A minibinder against deoxyribosyltransferase

Our target is deoxyribosyltransferase: MPTKHAIISQPMKGVDPDKVKLQREKAETAVRAAGYEPIDTVYEEDFKYDVNNDVVNPALWHMGLALMRLSKAHMIYMCDGWDTTRGCTLEHQAALAFGVDIMYETN

We start from this 70-residue minibinder: DPLTPEEEQENIRQLRHRVETGRLEAMLRAHGFVDDGMSPEEIEQPIALYVAAFLFILEINRRERERRQQ

In silico complex, binder last:
Amino acid sequence: MPTKHAIISQPMKGVDPDKVKLQREKAETAVRAAGYEPIDTVYEEDFKYDVNNDVVNPALWHMGLALMRLSKAHMIYMCDGWDTTRGCTLEHQAALAFGVDIMYETN
Amino acid sequence: DPLTPEEEQENIRQLRHRVETGRLEAMLRAHGFVDDGMSPEEIEQPIALYVAAFLFILEINRRERERRQQ
């Protein structure tokens, strides 16, 4: 039975790291309960610019990588607060544009 | 703060440069989208996908810039 994968789209900039961890755990539980396995269950804590990459806009290049990960996903889970950050909003726009299934965090 | 047209063109130039020099492939390899088992033809697929994703982001940025000017 092929494993279905999901991306968890989560705001992280300016958010308490402990709250990020708790929100991620809730999201992973919900995603697995829905029958998906989260991609990259190890949290990437460091979006730092790679000093060996001579790029003008590292955030843009990392956003490209995020969309590459989305291409491997059957579904994207949108954490609460996603609509307040550029990164999550762009992932959501891409999911709508390319027909990736979307699940939203409930309160 | 959408990119200006000049910044957009610089990012496109940088993307082309990284494709041509193999630096995009190296970045994709570091992030697990390319591996040693892939043929040159197979490697072209993640490169093309990244290029498409990058241009999509620039297009969204351009549309937002144009909206703010109206």
């Amino acid at each position: 039975m092929p494993t279905k994968h999901a991306i968890i789209s989560q705001p992280m900039k300016g958010v308490d790291p402990d709250k990020v961890k708790l929100q991620r755990e809730k999201a992973e539980t919900a995603v697995r309960a829905a029958g998906y396995e989260p991609i990259d269950t190890v949290y990437e804590e460091d979006f730092k610019y790679d000093v060996n990459n001579d790029v003008v806009n590292p955030a843009l290049w990392h956003m490209g990588l995020a969309l590459m990960r989305l291409s491997k996903a059957h579904m994207i889970y949108m954490c609460d607060g996603w609509d307040t950050t550029r990164g999550c909003t762009l992932e959501h726009q891409a999911a709508l544009a390319f027909g990736v299934d979307i699940m939203y965090e409930t309160n | 703060d959408p990119l200006t047209p000049e910044e957009e063109q610089e990012n496109i130039r940088q993307l082309r440069h990284r494709v041509e020099t193999g630096r995009l492939e190296a970045m994709l390899r570091a992030h697990g989208f390319v591996d040693d088992g892939m043929s040159p033809e197979e490697i072209e697929q993640p490169i093309a996908l990244y290029v498409a994703a990058f241009l999509f982001i620039l297009e969204i940025n351009r549309r937002e810039r144009e909206r703010r000017q109206q």

The site is a largely helical, nonpolar surface. Binder helices 1 and 2 approach the target's D54, V56, W61 and L65, while helix 3 runs from its M68 past L60 and L67 to L90 and A97. Every structure and every effect on binding here is computed, not measured. Each round makes substitutions in the best design so far, the parent.

Round 1. With R18Q, R23Y, G32S and L58R, predicted binding goes down. In the parent, R18 hydrogen-bonds to the backbone of target D54 and rests against V55 and W61, while the other three only graze the target. The variant has no reliable pose, so we cannot single out a cause.

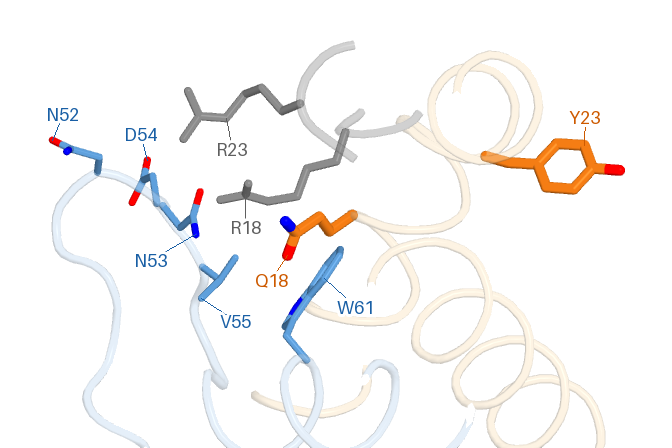
R18Q and R23Y laid onto the parent's pose near target D54, V55 and W61, with old side chains gray, new ones orange and target residues blue. In every panel, a dashed line is a polar contact in that particular model; some don't hold up in repeat predictions, and the text doesn't count them.

Round 2. L15Y, F33E, L49W and F54V, compared with the parent, are predicted to reduce affinity, and the pose becomes uncertain. All four original residues lie against the target: L15 on W61, F33 on M68, R69 and K72, L49 on M68 and S71, and F54 on L60 and W61. Losing two phenyl rings may hurt, as may crowding from the larger replacements.

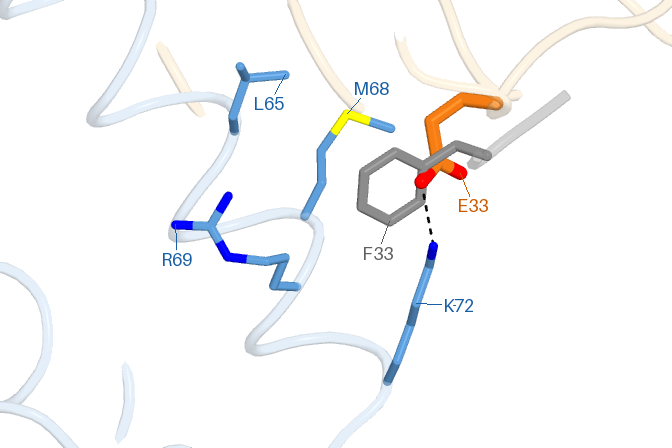
F33E beside target M68, R69 and K72.

Round 3. In this binder, G32Q, F33V, F54M and I57S reduce computed binding, again without a dependable pose. The same two rings go, along with I57, which covers target L60, M63 and L67. A small, polar serine seems a poor match for that greasy patch, though it is not tested alone.

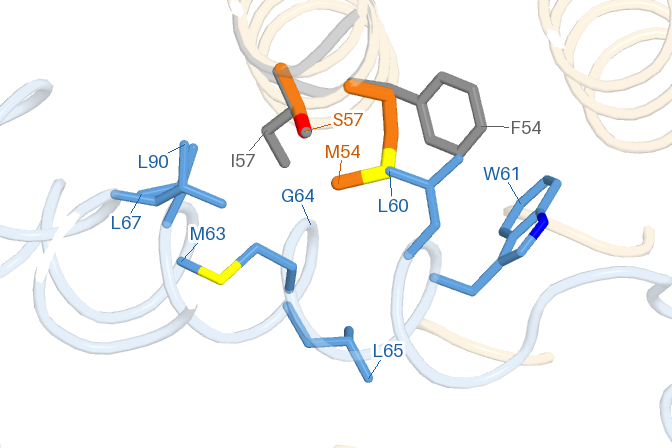
I57S and F54M laid onto the parent's pose near target L60, W61, M63 and L67.

Round 4. With Y50F, predicted binding goes up sharply. The tyrosine hydrogen-bonds to the backbone of target W61 and sits against W61, G64, L65 and M68. Phenylalanine gives up the bond but keeps all that packing, and binder I57 and L58 gain contacts with target L90 and L60. Perhaps burying the hydroxyl costs more than its bond repays. This becomes the parent.

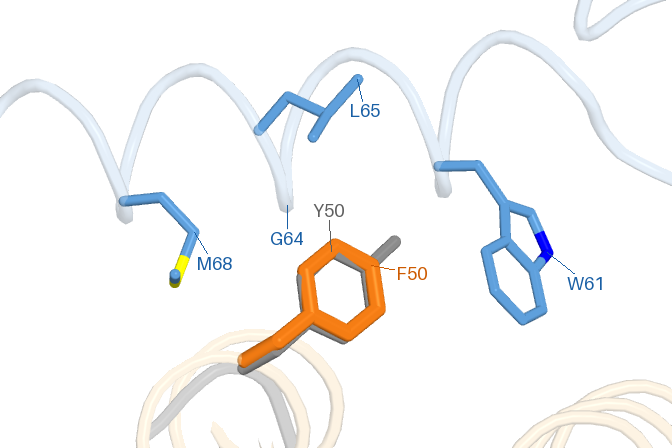
Y50F among target W61, G64, L65 and M68.

Round 5. E10D, R18E, F56L and I57Q are predicted to reduce affinity greatly, leaving no trustworthy pose. R18 now forms a salt bridge with target D54, which glutamate would probably repel. Meanwhile F56, lying on target A94, A97 and F98, shrinks, and I57 turns polar in nonpolar surroundings. Any of these could contribute.

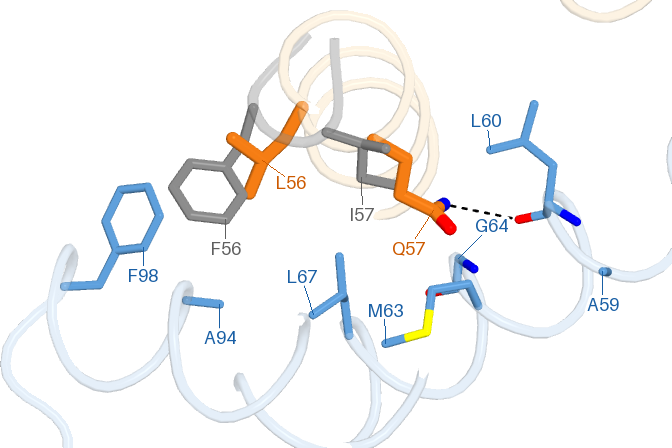
I57Q and F56L near target L60, M63, L67, A94 and F98.

Round 6. In this binder, L3F boosts modelled binding. The leucine, in the N-terminal loop, only brushes target N57 and L60, whereas phenylalanine settles against both. The larger ring seems to bridge a gap at the edge of the site. We keep it.

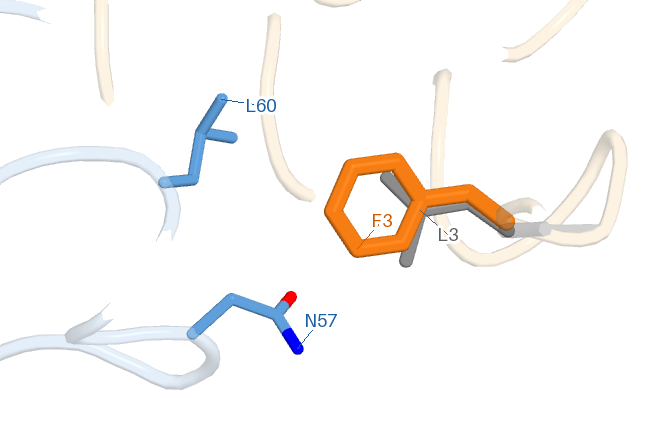
L3F beside target N57 and L60.

Round 7. What happens to predicted binding with R18H is that it goes up. Histidine loses the salt bridge to target D54 but stays against W61, and binder L28 gains contact with target M68. A compact ring may suit this spot better than a long, flexible chain. H18 joins the parent.

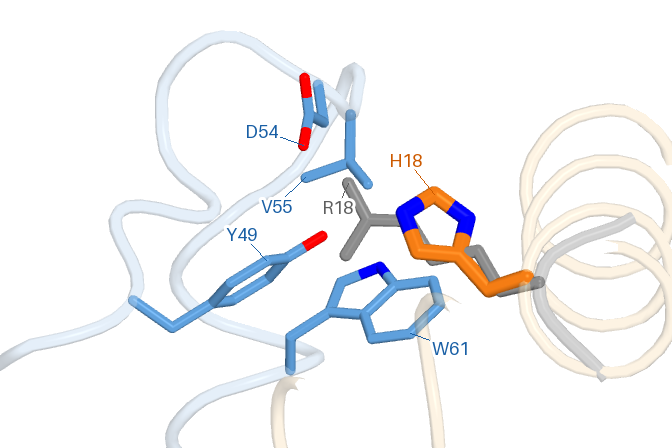
R18H near target D54, V55 and W61.

Round 8. L49G is predicted to roughly preserve affinity. Glycine all but gives up the leucine's contact with target M68, and binder L28 loses its hold on M68 too. These contacts appear dispensable, perhaps because binder F33 and F50 also cover that methionine. The parent is unchanged.

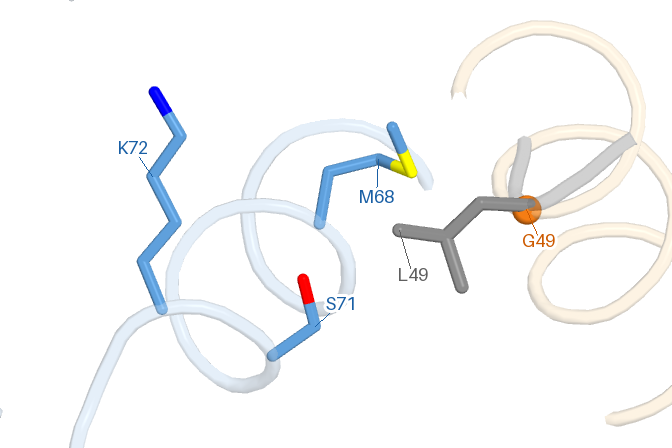
L49G near target M68, S71 and K72.

Round 9. F56M reduces computed binding. In this parent, the ring spans target L67, A94 and A97. Methionine keeps A94 and reaches F98 but lets go of the other two, and binder I57 loses target L90. The shallow surface over two alanines seems to prefer a broad, rigid side chain. F56 stays.

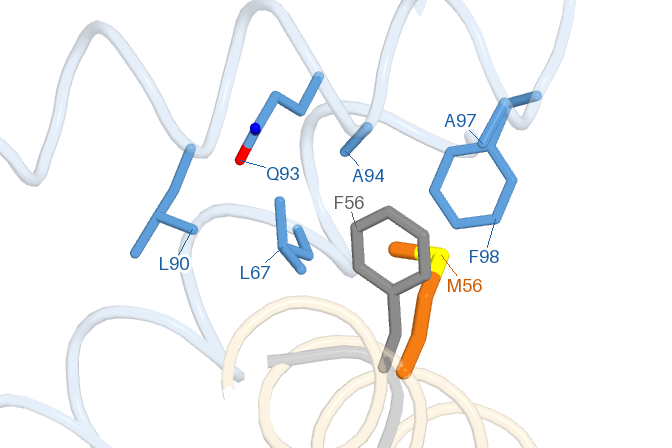
F56M near target L67, A94, A97 and F98.

Round 10. With R23Q, A30E, F56E and I57T, predicted binding drops steeply, and no convincing pose remains. The parent's R23 pairs with target D54 and hydrogen-bonds to Y49, which A30 also touches. The variant removes that positive charge and puts polar groups at the nonpolar contacts of 30, 56 and 57. We cannot separate these effects.

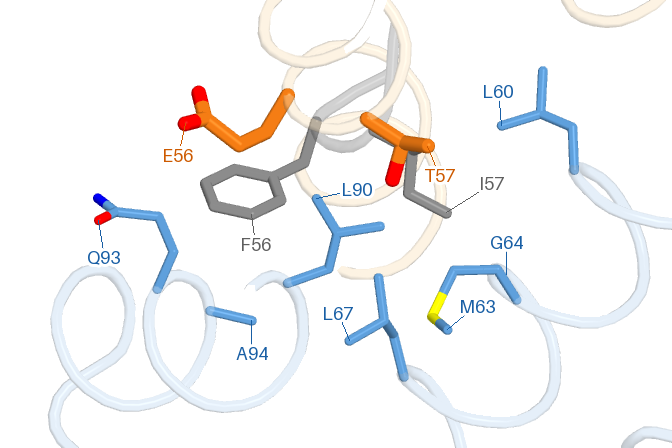
I57T and F56E near target L60, M63, L67, L90 and A94.

Round 11. M27L is predicted to leave affinity about where it is. Leucine keeps the methionine's contacts with target Y49 and W61 but loses L65, while binder L49 picks up target S71. Either nonpolar side chain seems to serve, and the parent stands.

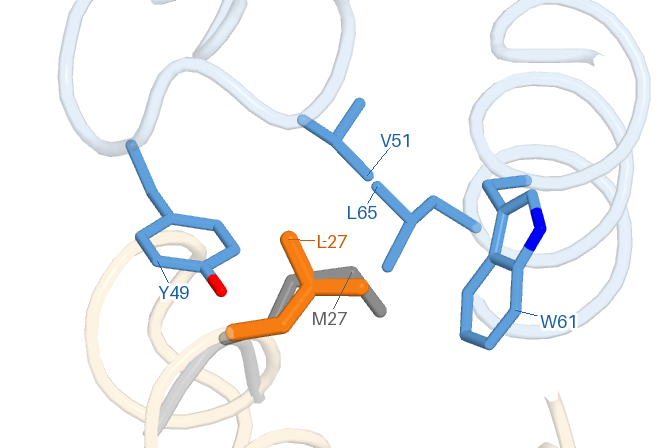
M27L near target Y49, W61 and L65.

Round 12. In this binder, N11F does not appreciably alter modelled binding. Asparagine touches target L60, and the ring adds V56 and N57. But binder F3 loses N57 and L60, so the two rings probably compete for one patch. We stay with N11.

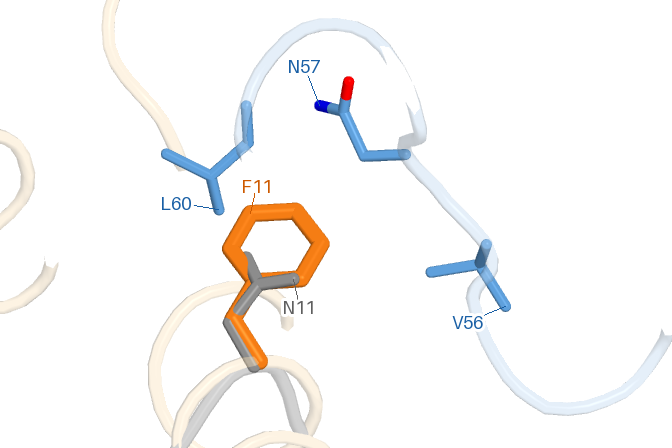
N11F beside target V56, N57 and L60.

Round 13. With T21S, M27L, L49G and N61D, predicted binding goes up. Binder position 61, previously without a steady contact, now forms a salt bridge with target R86. L27 touches target Y49, W61 and L65, G49 barely reaches M68, and position 21 has no lasting contact either way. Binder L28 and I60 lose target M68 and Q93. Since M27L and L49G are each neutral alone, the salt bridge is a plausible explanation, but nothing isolates it. All four carry forward.

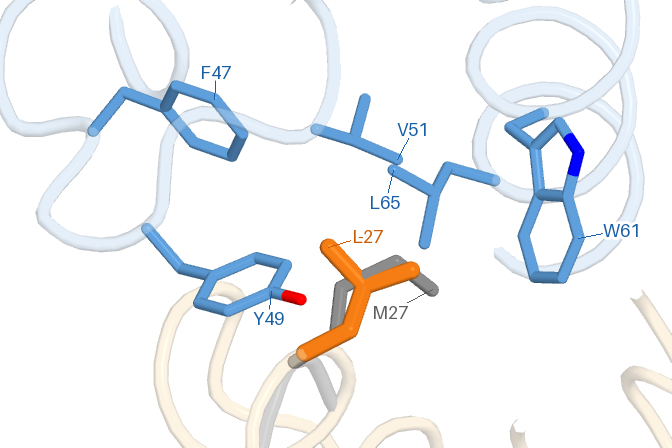
M27L near target Y49, W61 and L65.

Round 14. L24Y is predicted to reduce affinity severely, with no credible pose. The leucine only skims target W61, so lost contact hardly explains this. Tyrosine may be too large there, or may disturb the packing of the binder's own helices.

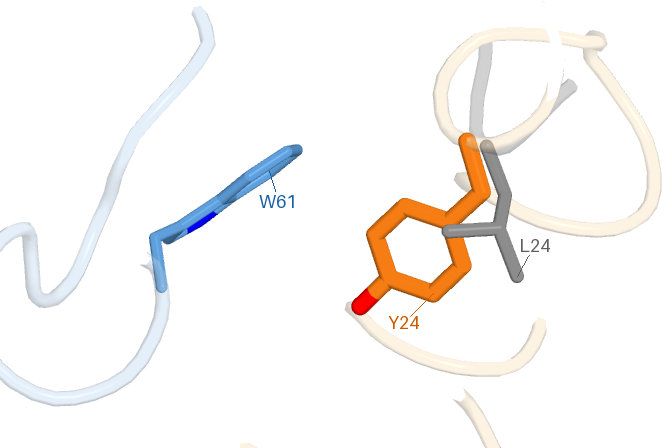
L24Y beside target W61.

Round 15. Together, H18Y, L27I, P46F and A53S reduce computed binding. H18 in this parent hydrogen-bonds to target D54, and tyrosine keeps that bond while adding the D54 backbone and V55. I27 adds target V51, F46 settles onto M68, and S53 stays on L67. The contacts do not explain the decline, although a hydroxyl against that leucine could carry a cost. The parent stands.

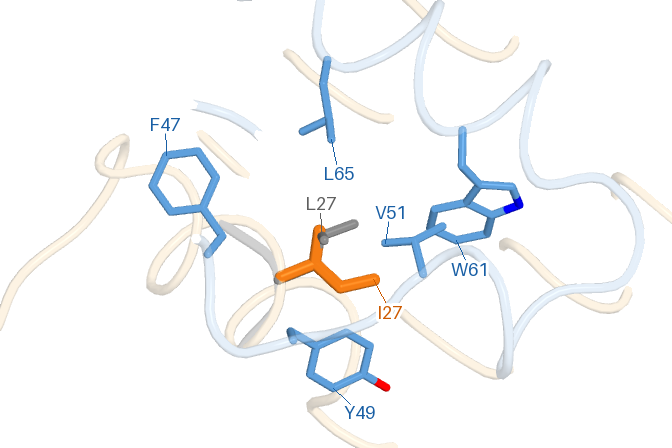
L27I near target Y49, V51, W61 and L65.

Round 16. With L15W, predicted binding falls sharply, and the pose becomes unreliable. L15 now makes only glancing contact with target W61, yet there seems to be no room for an indole. That would also fit round 2, where tyrosine here is part of a poorer variant.

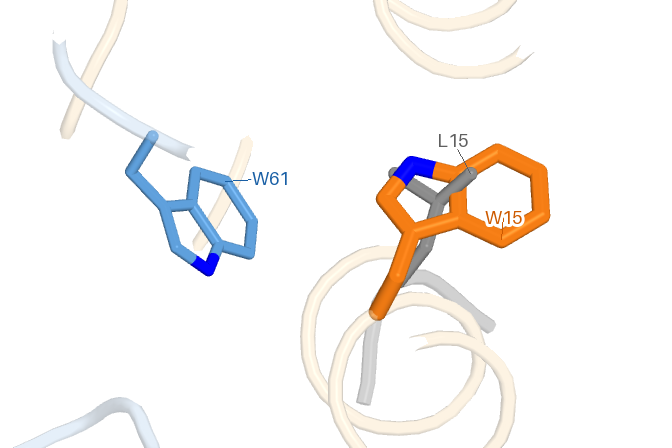
L15W beside target W61.

The best design is the one from round 13, predicted to bind far better than the start, with a confidently modelled interface. It carries L3F, R18H, T21S, M27L, L49G, Y50F and N61D: DPFTPEEEQENIRQLRHHVESGRLEALLRAHGFVDDGMSPEEIEQPIAGFVAAFLFILEIDRRERERRQQ

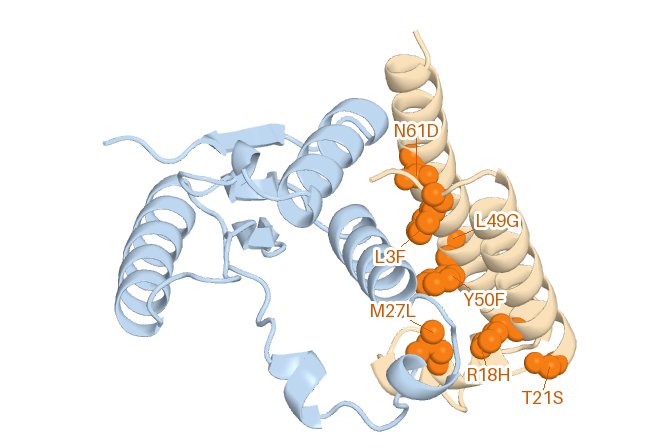
The final complex, with the target pale blue, the binder pale orange and side chains that differ from the start as orange spheres.

So what does this target want? The predictions favor a nonpolar core on binder helix 3: phenylalanine rather than tyrosine at 50, against target W61, G64, L65 and M68, and phenylalanine rather than methionine at 56, over L67, A94 and A97. Binder F33, F54 and I57 complete that surface, though they are only replaced in groups.

Around the core, they favor a ring at binder position 3 against target N57 and L60, histidine at 18 against W61, and leucine or methionine at 27. Charge sits at the rim, with binder R23 facing target D54 and binder D61 facing target R86, though neither pair is tested alone. Position 49 can do without a side chain, and a second ring at 11 adds nothing. The predictions argue against bulky aromatics at 15 and 24 and, more tentatively, against polar residues at 56 and 57 or an acid at 18.